# Side-chain replacements in a nanobody against an excisionase-family protein

The target was an excisionase-family DNA binding domain-containing protein from Actinomycetes, possibly a single domain of it.

Target sequence: MDVPDLPTVLDLPAAATLLGIGRTKAYELVRDDAWPTPIIRLGKLIKVPTRPLLDLLEGRVGPAA

Starting nanobody (VHH): QWQLVESGGGLVQAGGSLRLSCTASGFTGRIVREGWYRQTAGNEREWVAFIIIDIVIRYADSVKGRFTISRDNAKNTVYLQMNSLKPEDTAVYYCATYTRENSSSFEEPDYWGQGTPVTVSS

Predicted structure:
């Protein structure tokens, strides 16, 4: 439900806020190839797909089985 | 190969403490999340605590203030310090990991330990 209220991709500062870390740390993680979810580079822009990030933050065991 | 080995479970009186350990070996991918789940009889596994990329820590509401998760990177080991234990904490505790290779779906952990039983008696 929360995903429909967010863009399909986030810029890095928005992704950092969602993850609960600072902007500087977020850029360090991307620079060092340590960001935990997929990223998309569009020229200078860094975009972060929303769904994998939300899934990483949730504690589900898997789809309702 | 890939192994998660848990230890530290057992029988303890209510109000007591236990420390669970989970040592990872054989991992060649990048671990992005590590944590603990527990399962009571007849129920699904539920998350307890996890660490994302050694930075972001989350706890289930039922254990906040009582349990502490930590990692020793030199030993590749994750700990769950469980204090002020209650009978409702009785469960089989599992450690589990997410790896970067499964980056399109983080709905469930990629790897699980064998489980370590914890019994908290009155």
């Amino acid at each position: 439900m929360d995903v429909p209220d967010l863009p399909t991709v986030l810029d890095l500062p928005a992704a950092a806020t969602l993850l609960g870390i600072g902007r500087t740390k977020a850029y360090e993680l991307v620079r060092d190839d340590a960001w935990p979810t997929p990223i998309i580079r569009l020229g200078k822009l860094i975009k972060v797909p929303t769904r994998p990030l939300l899934d990483l933050l949730e504690g589900r065991v898997g789809p309702a089985a | 190969q890939w192994q998660l080995v848990e230890s530290g479970g057992g029988l303890v009186q209510a109000g007591g403490s236990l420390r669970l350990s989970c040592t990872a070996s054989g991992f060649t991918g990048r671990i992005v999340r590590e944590g603990w789940y527990r399962q009571t009889a007849g129920n699904e596994r539920e998350w307890v605590a996890f660490i994302i990329i050694d930075i972001v820590i989350r706890y289930a509401d039922s254990v906040k203030g009582r349990f502490t998760i930590s990692r020793d990177n030199a030993k590749n080991t994750v700990y769950l310090q469980m204090n002020s234990l209650k009978p409702e904490d009785t469960a089989v505790y599992y450690c589990a990991t997410y790896t970067r290779e499964n980056s399109s779906s983080f709905e469930e952990p990629d790897y699980w330990g064998q489980g370590t039983p914890v019994t908290v008696s009155s």

The site combined helical leucines of the target (L19, L29, L56, L57) with two loop stretches, D33 to I39 and G59 to A64. All three nanobody CDR loops and several framework residues contacted it. Numbering is sequential along each chain and follows no antibody scheme.

All structures and outcomes were computed rather than measured, with each effect obtained by comparing predicted interfaces. Every replacement was made in the nanobody, on the best design so far.

## R33T

Threonine replaced R33 of CDR1, which hydrogen-bonded to the target backbone at L56 and E58 and rested against L56. The variant scored far below the starting design and could not be placed reliably. Threonine was probably too short to reach those backbone groups.

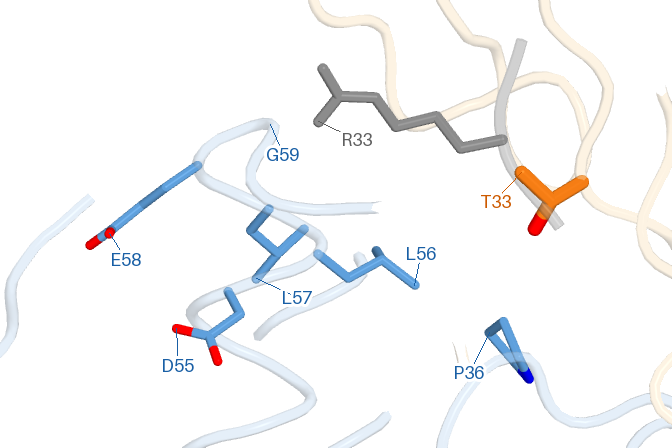
R33T near target L56 and E58, with the old side chain gray, the new one orange and target residues blue. The close-ups each come from a single predicted structure, whose polar contacts are dashed; the text counts only contacts that most of the models share.

## R30Y, V56A and R100Q

Before these replacements, nanobody R30 grazed target D33 and A34, V56 lay against target L19, and R100 formed a salt bridge and a backbone hydrogen bond with target D33. The combination ranked far worse. Its binding geometry was uncertain, and no single replacement could be blamed.

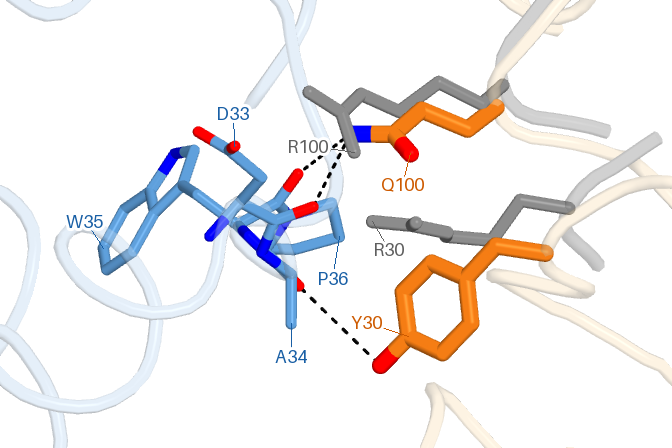
R100Q and R30Y beside target D33 to P36.

## R33Q, I55E and R58S

This variant altered R33 and R58, which bonded to the target backbone across L56 to E58, and I55, which touched target K25 and L29. Predicted binding was far weaker, with no dependable placement. Losing two long hydrogen-bond donors and putting a charge beside leucine may both have contributed.

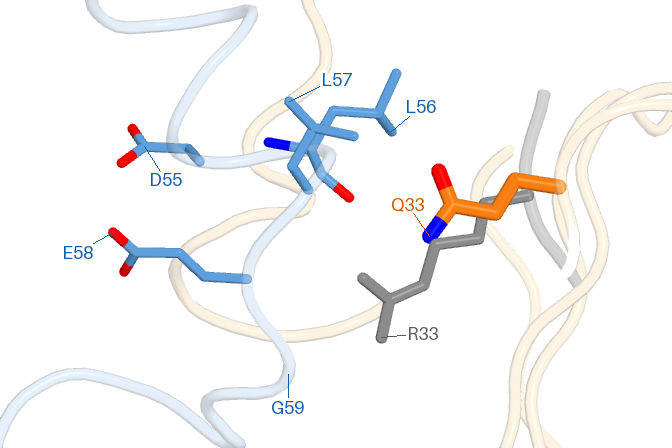
R33Q overlaid on the earlier design's pose, near target D55 to G59.

## R100L, F106G and E107D

In CDR3, R100 paired with target D33, F106 contacted target T37, P52, D55 and L56, and E107 sat near the like-charged target D55. The calculation strongly disfavored replacing all three and gave no clear binding mode. Glycine may have left a gap and loosened the loop, although its effect was not isolated.

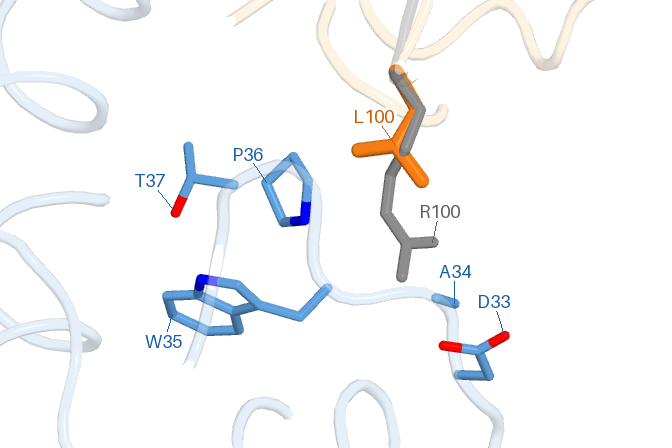
R100L superimposed on the earlier design's pose, with target D33 to T37.

## I53L

I53 of CDR2, which lay against target L29 and P36, became its isomer leucine. The variant ranked about the same, and the starting design was retained. Leucine kept both contacts while nanobody R100 gained one with target P36, suggesting that either branching pattern suited this hydrophobic surface.

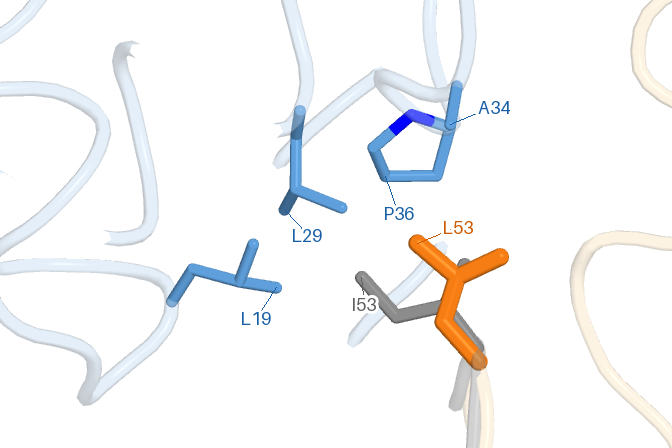
I53L with target L19, L29, A34 and P36.

## V32Y

Tyrosine replaced V32, a CDR1 residue resting on target P36. This variant scored below the starting design, and its position on the target was uncertain. The ring may have been too large for the space beside the proline.

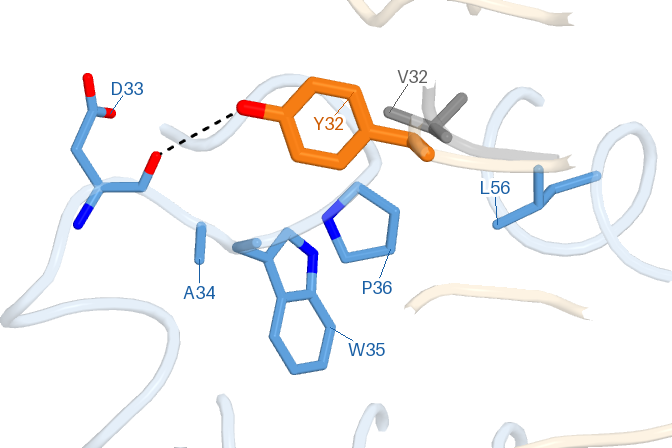
V32Y near target D33 to P36 and L56.

## I53P, R100L and E107D

These replacements affected the contact of I53 with target L29 and P36, the salt bridge from R100 to target D33, and E107 near target D55. The variant ranked worse.

P53 made no lasting contact, L100 met target T37 and P38, and D107 formed a salt bridge with target R60 while remaining near D55. Lost packing at nanobody position 53 was one plausible cause.

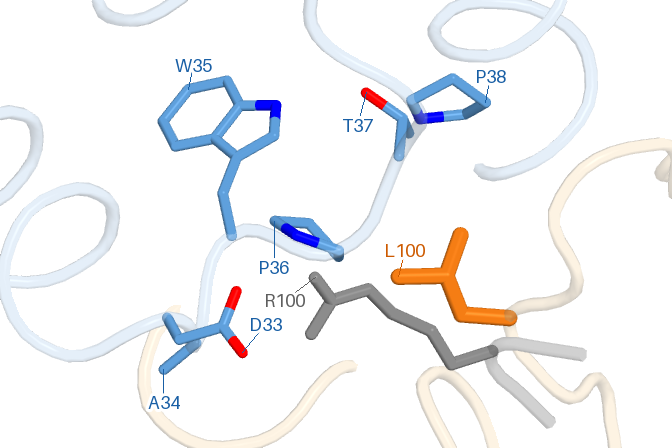
R100L alongside target D33 to P38.

## V32W

V32, the neighbor of target P36, was next changed to tryptophan. Predicted binding was far weaker, and no reliable complex emerged. Together with the tyrosine result, this suggested a penalty that grew with side-chain size.

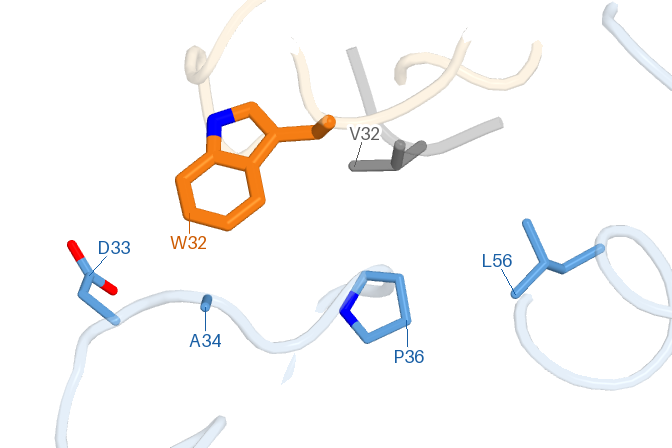
V32W with target D33, A34, P36 and L56.

## F50T

F50 of CDR2 only brushed target L56 to G59 before threonine replaced it. The variant scored far below the starting design and lacked a trustworthy placement. Such light contacts did not explain the loss, though the ring may have supported neighboring nanobody side chains.

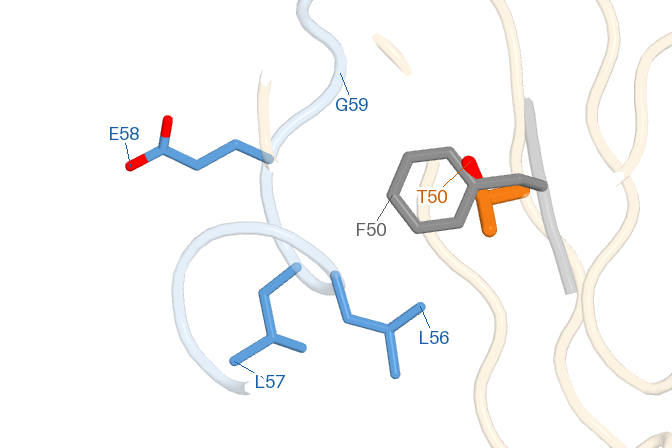
F50T overlaid on the earlier design's pose, beside target L56 to G59.

## V56F

Phenylalanine replaced V56 of CDR2, which contacted target L19. The calculation strongly disfavored it and left the binding mode unresolved. Hydrophobicity alone was apparently insufficient, perhaps because the ring could not fit where valine did.

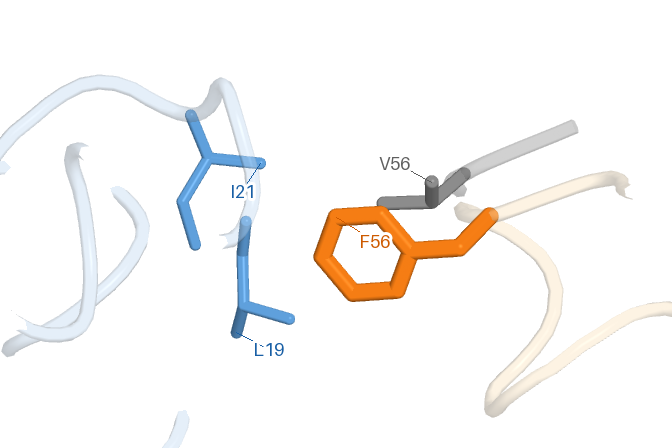
V56F next to target L19 and I21.

## F50T, E107D and E108W

Nanobody F50 skimmed target L56 to G59, E107 lay near target D55, and E108 touched target G62. With all three replaced, the design ranked far worse and had no credible placement. F50T alone had done likewise, so little could be learned about its companions.

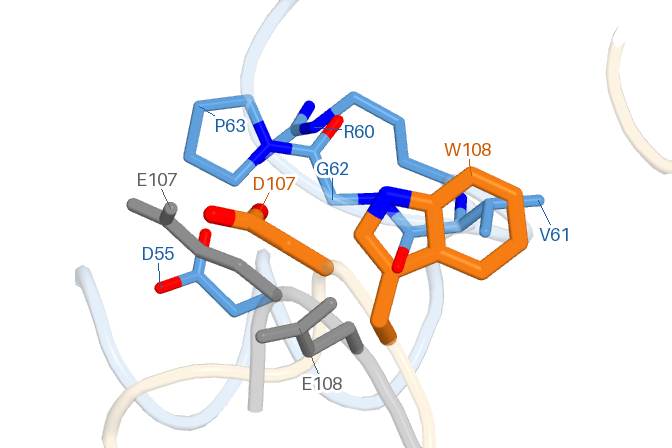
E107D and E108W laid onto the earlier design's pose, with target D55 and R60 to P63.

## F106L

Leucine replaced F106, whose ring lay among target T37, P52, D55 and L56. Predicted binding was weaker, and the arrangement of the complex became uncertain. The smaller side chain probably covered this surface less fully than a flat ring.

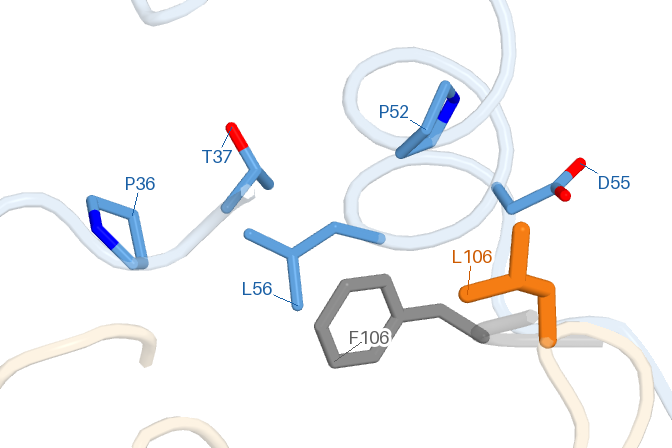
F106L among target T37, P52, D55 and L56.

## R100L

R100, the salt-bridge partner of target D33, was changed to leucine on its own. The variant scored above the starting design and became the best design so far.

L100 settled against target T37 and P38. Nanobody R30 gained a hydrogen bond to the backbone of target W35, while Y37 lost contact with target V61. Nonpolar packing apparently outweighed the charge pair, which suggested that the earlier combinations containing R100L had suffered from their other replacements.

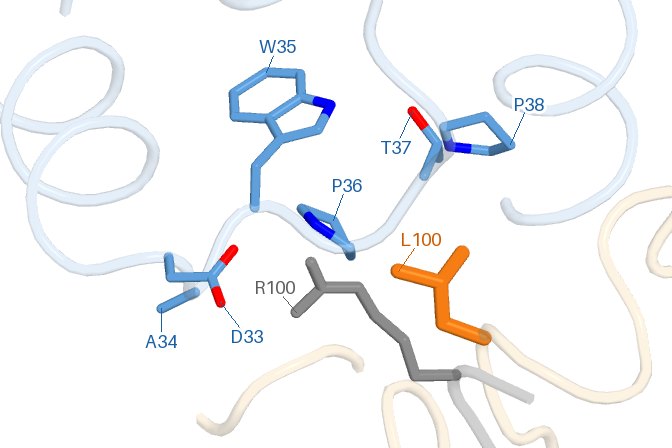
R100L with target D33, W35, T37 and P38.

## I53P

In the design carrying L100, proline replaced I53, which touched target L29 and P36. The variant ranked worse. Proline made no persistent contact, although nanobody I55 picked up target L19 and P36. That adjustment presumably could not offset the lost packing or proline's restriction of the backbone.

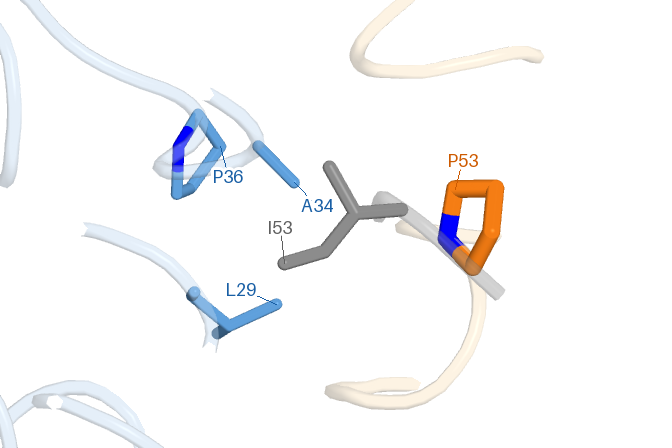
I53P near target L29, A34 and P36.

## E108I, P109S and D110Y

Of these three CDR3 residues, only E108 had a steady contact, by then with target P63. The calculation favored the triple replacement, and it was carried forward.

The nanobody shifted, placing I108 against target P38 and Y110 along target V61, G62 and P63. Its R33 exchanged the backbone bond to target E58 for bonds to D55 and R60, and its F106 left target T37 and D55. Trading two acidic groups for packing surfaces plausibly helped, but the individual contributions were not separated.

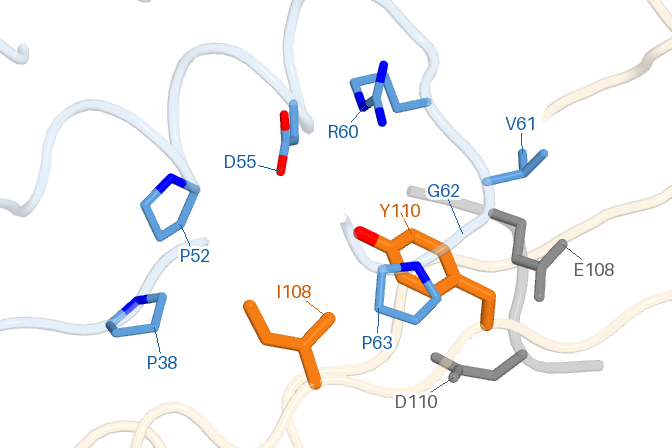
D110Y and E108I with target P38 and R60 to P63.

## Y98T

Threonine replaced Y98 of CDR3, which hydrogen-bonded to the backbone of target P52 and leaned on target L56. Predicted binding was stronger, making this the best design so far. T98 had no stable target contact, so direct contacts did not explain the gain. A smaller residue may have relieved crowding.

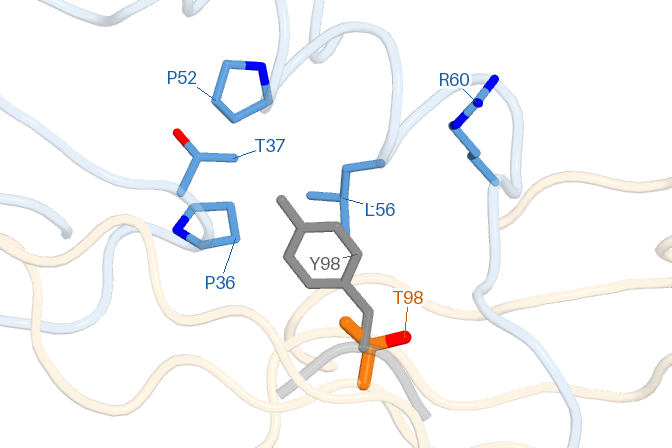
Y98T near target P52, L56 and R60.

## Y110F

This replacement removed the hydroxyl from Y110, which lay over target V61 and G62. The variant scored below the best design so far. F110 kept both contacts, but nanobody S103 lost its hydrogen bonds to target D33 and I39 and its packing against I39. The cost therefore seemed indirect, perhaps arising from a change in CDR3 shape.

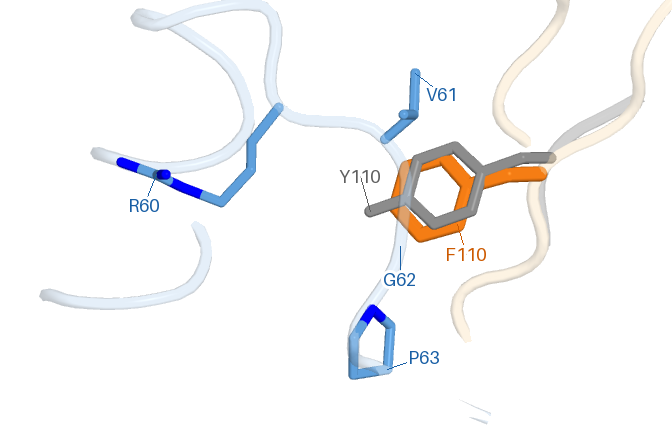
Y110F beside target R60 to P63.

## V56E

Glutamate replaced V56, the neighbor of target L19. The variant ranked far worse. E56 only grazed target L19 and L57, and nanobody F50, I52 and I53 lost contacts with target L57, L19 and L29, respectively, despite gains by nanobody I55 and R58. A charge among these leucines probably disturbed packing across CDR2.

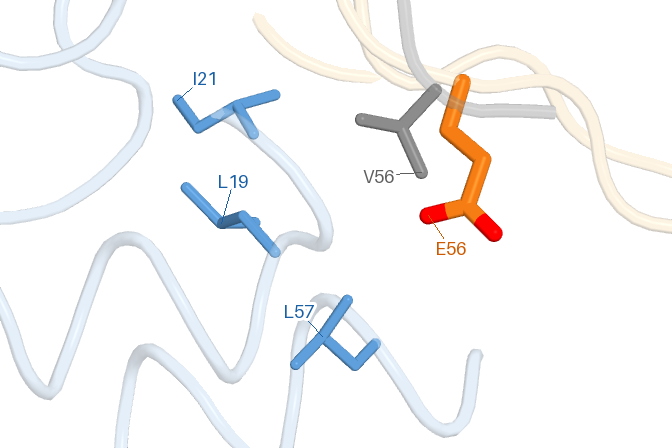
V56E with target L19, I21 and L57.

## The design carrying Y98T, R100L, E108I, P109S and D110Y

The best design overall carried these five CDR3 replacements. It ranked far better than the starting design, and its interface was predicted with confidence.

Final sequence: QWQLVESGGGLVQAGGSLRLSCTASGFTGRIVREGWYRQTAGNEREWVAFIIIDIVIRYADSVKGRFTISRDNAKNTVYLQMNSLKPEDTAVYYCATTTLENSSSFEISYYWGQGTPVTVSS

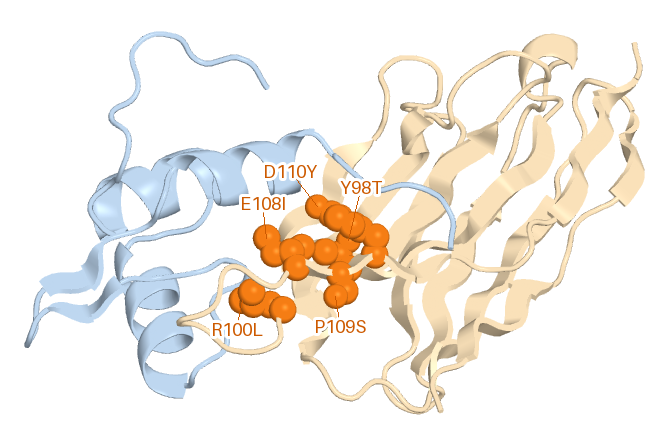
The final complex, with the target pale blue, the nanobody pale orange and the replaced side chains as orange spheres.

## What the predictions favored

The predictions favored a hydrophobic CDR2 over target L19, L29, P36, L56 and L57. It comprised an aromatic F50, aliphatic I52 and I55, isoleucine or leucine at 53, and a compact V56, with the small V32 of CDR1 also meeting target P36. Nanobody R30, R33 and R58 supplied long hydrogen-bond donors to the target backbone, although only R33 was tested alone. Framework Y37, W47 and W112 lined the target's C-terminal stretch.

In CDR3, the calculation favored leucine at 100 against target T37 and P38, phenylalanine at 106, the small threonine at 98, and tyrosine at 110 over target V61 and G62. Nanobody S103 bonded to target D33 and I39, while I108 and S109 were supported only as part of a group.

The replacements to avoid, by these predictions, were aromatic bulk at nanobody positions 32 and 56, a negative charge at 56, proline at 53, and smaller side chains in place of R33, F50 or F106.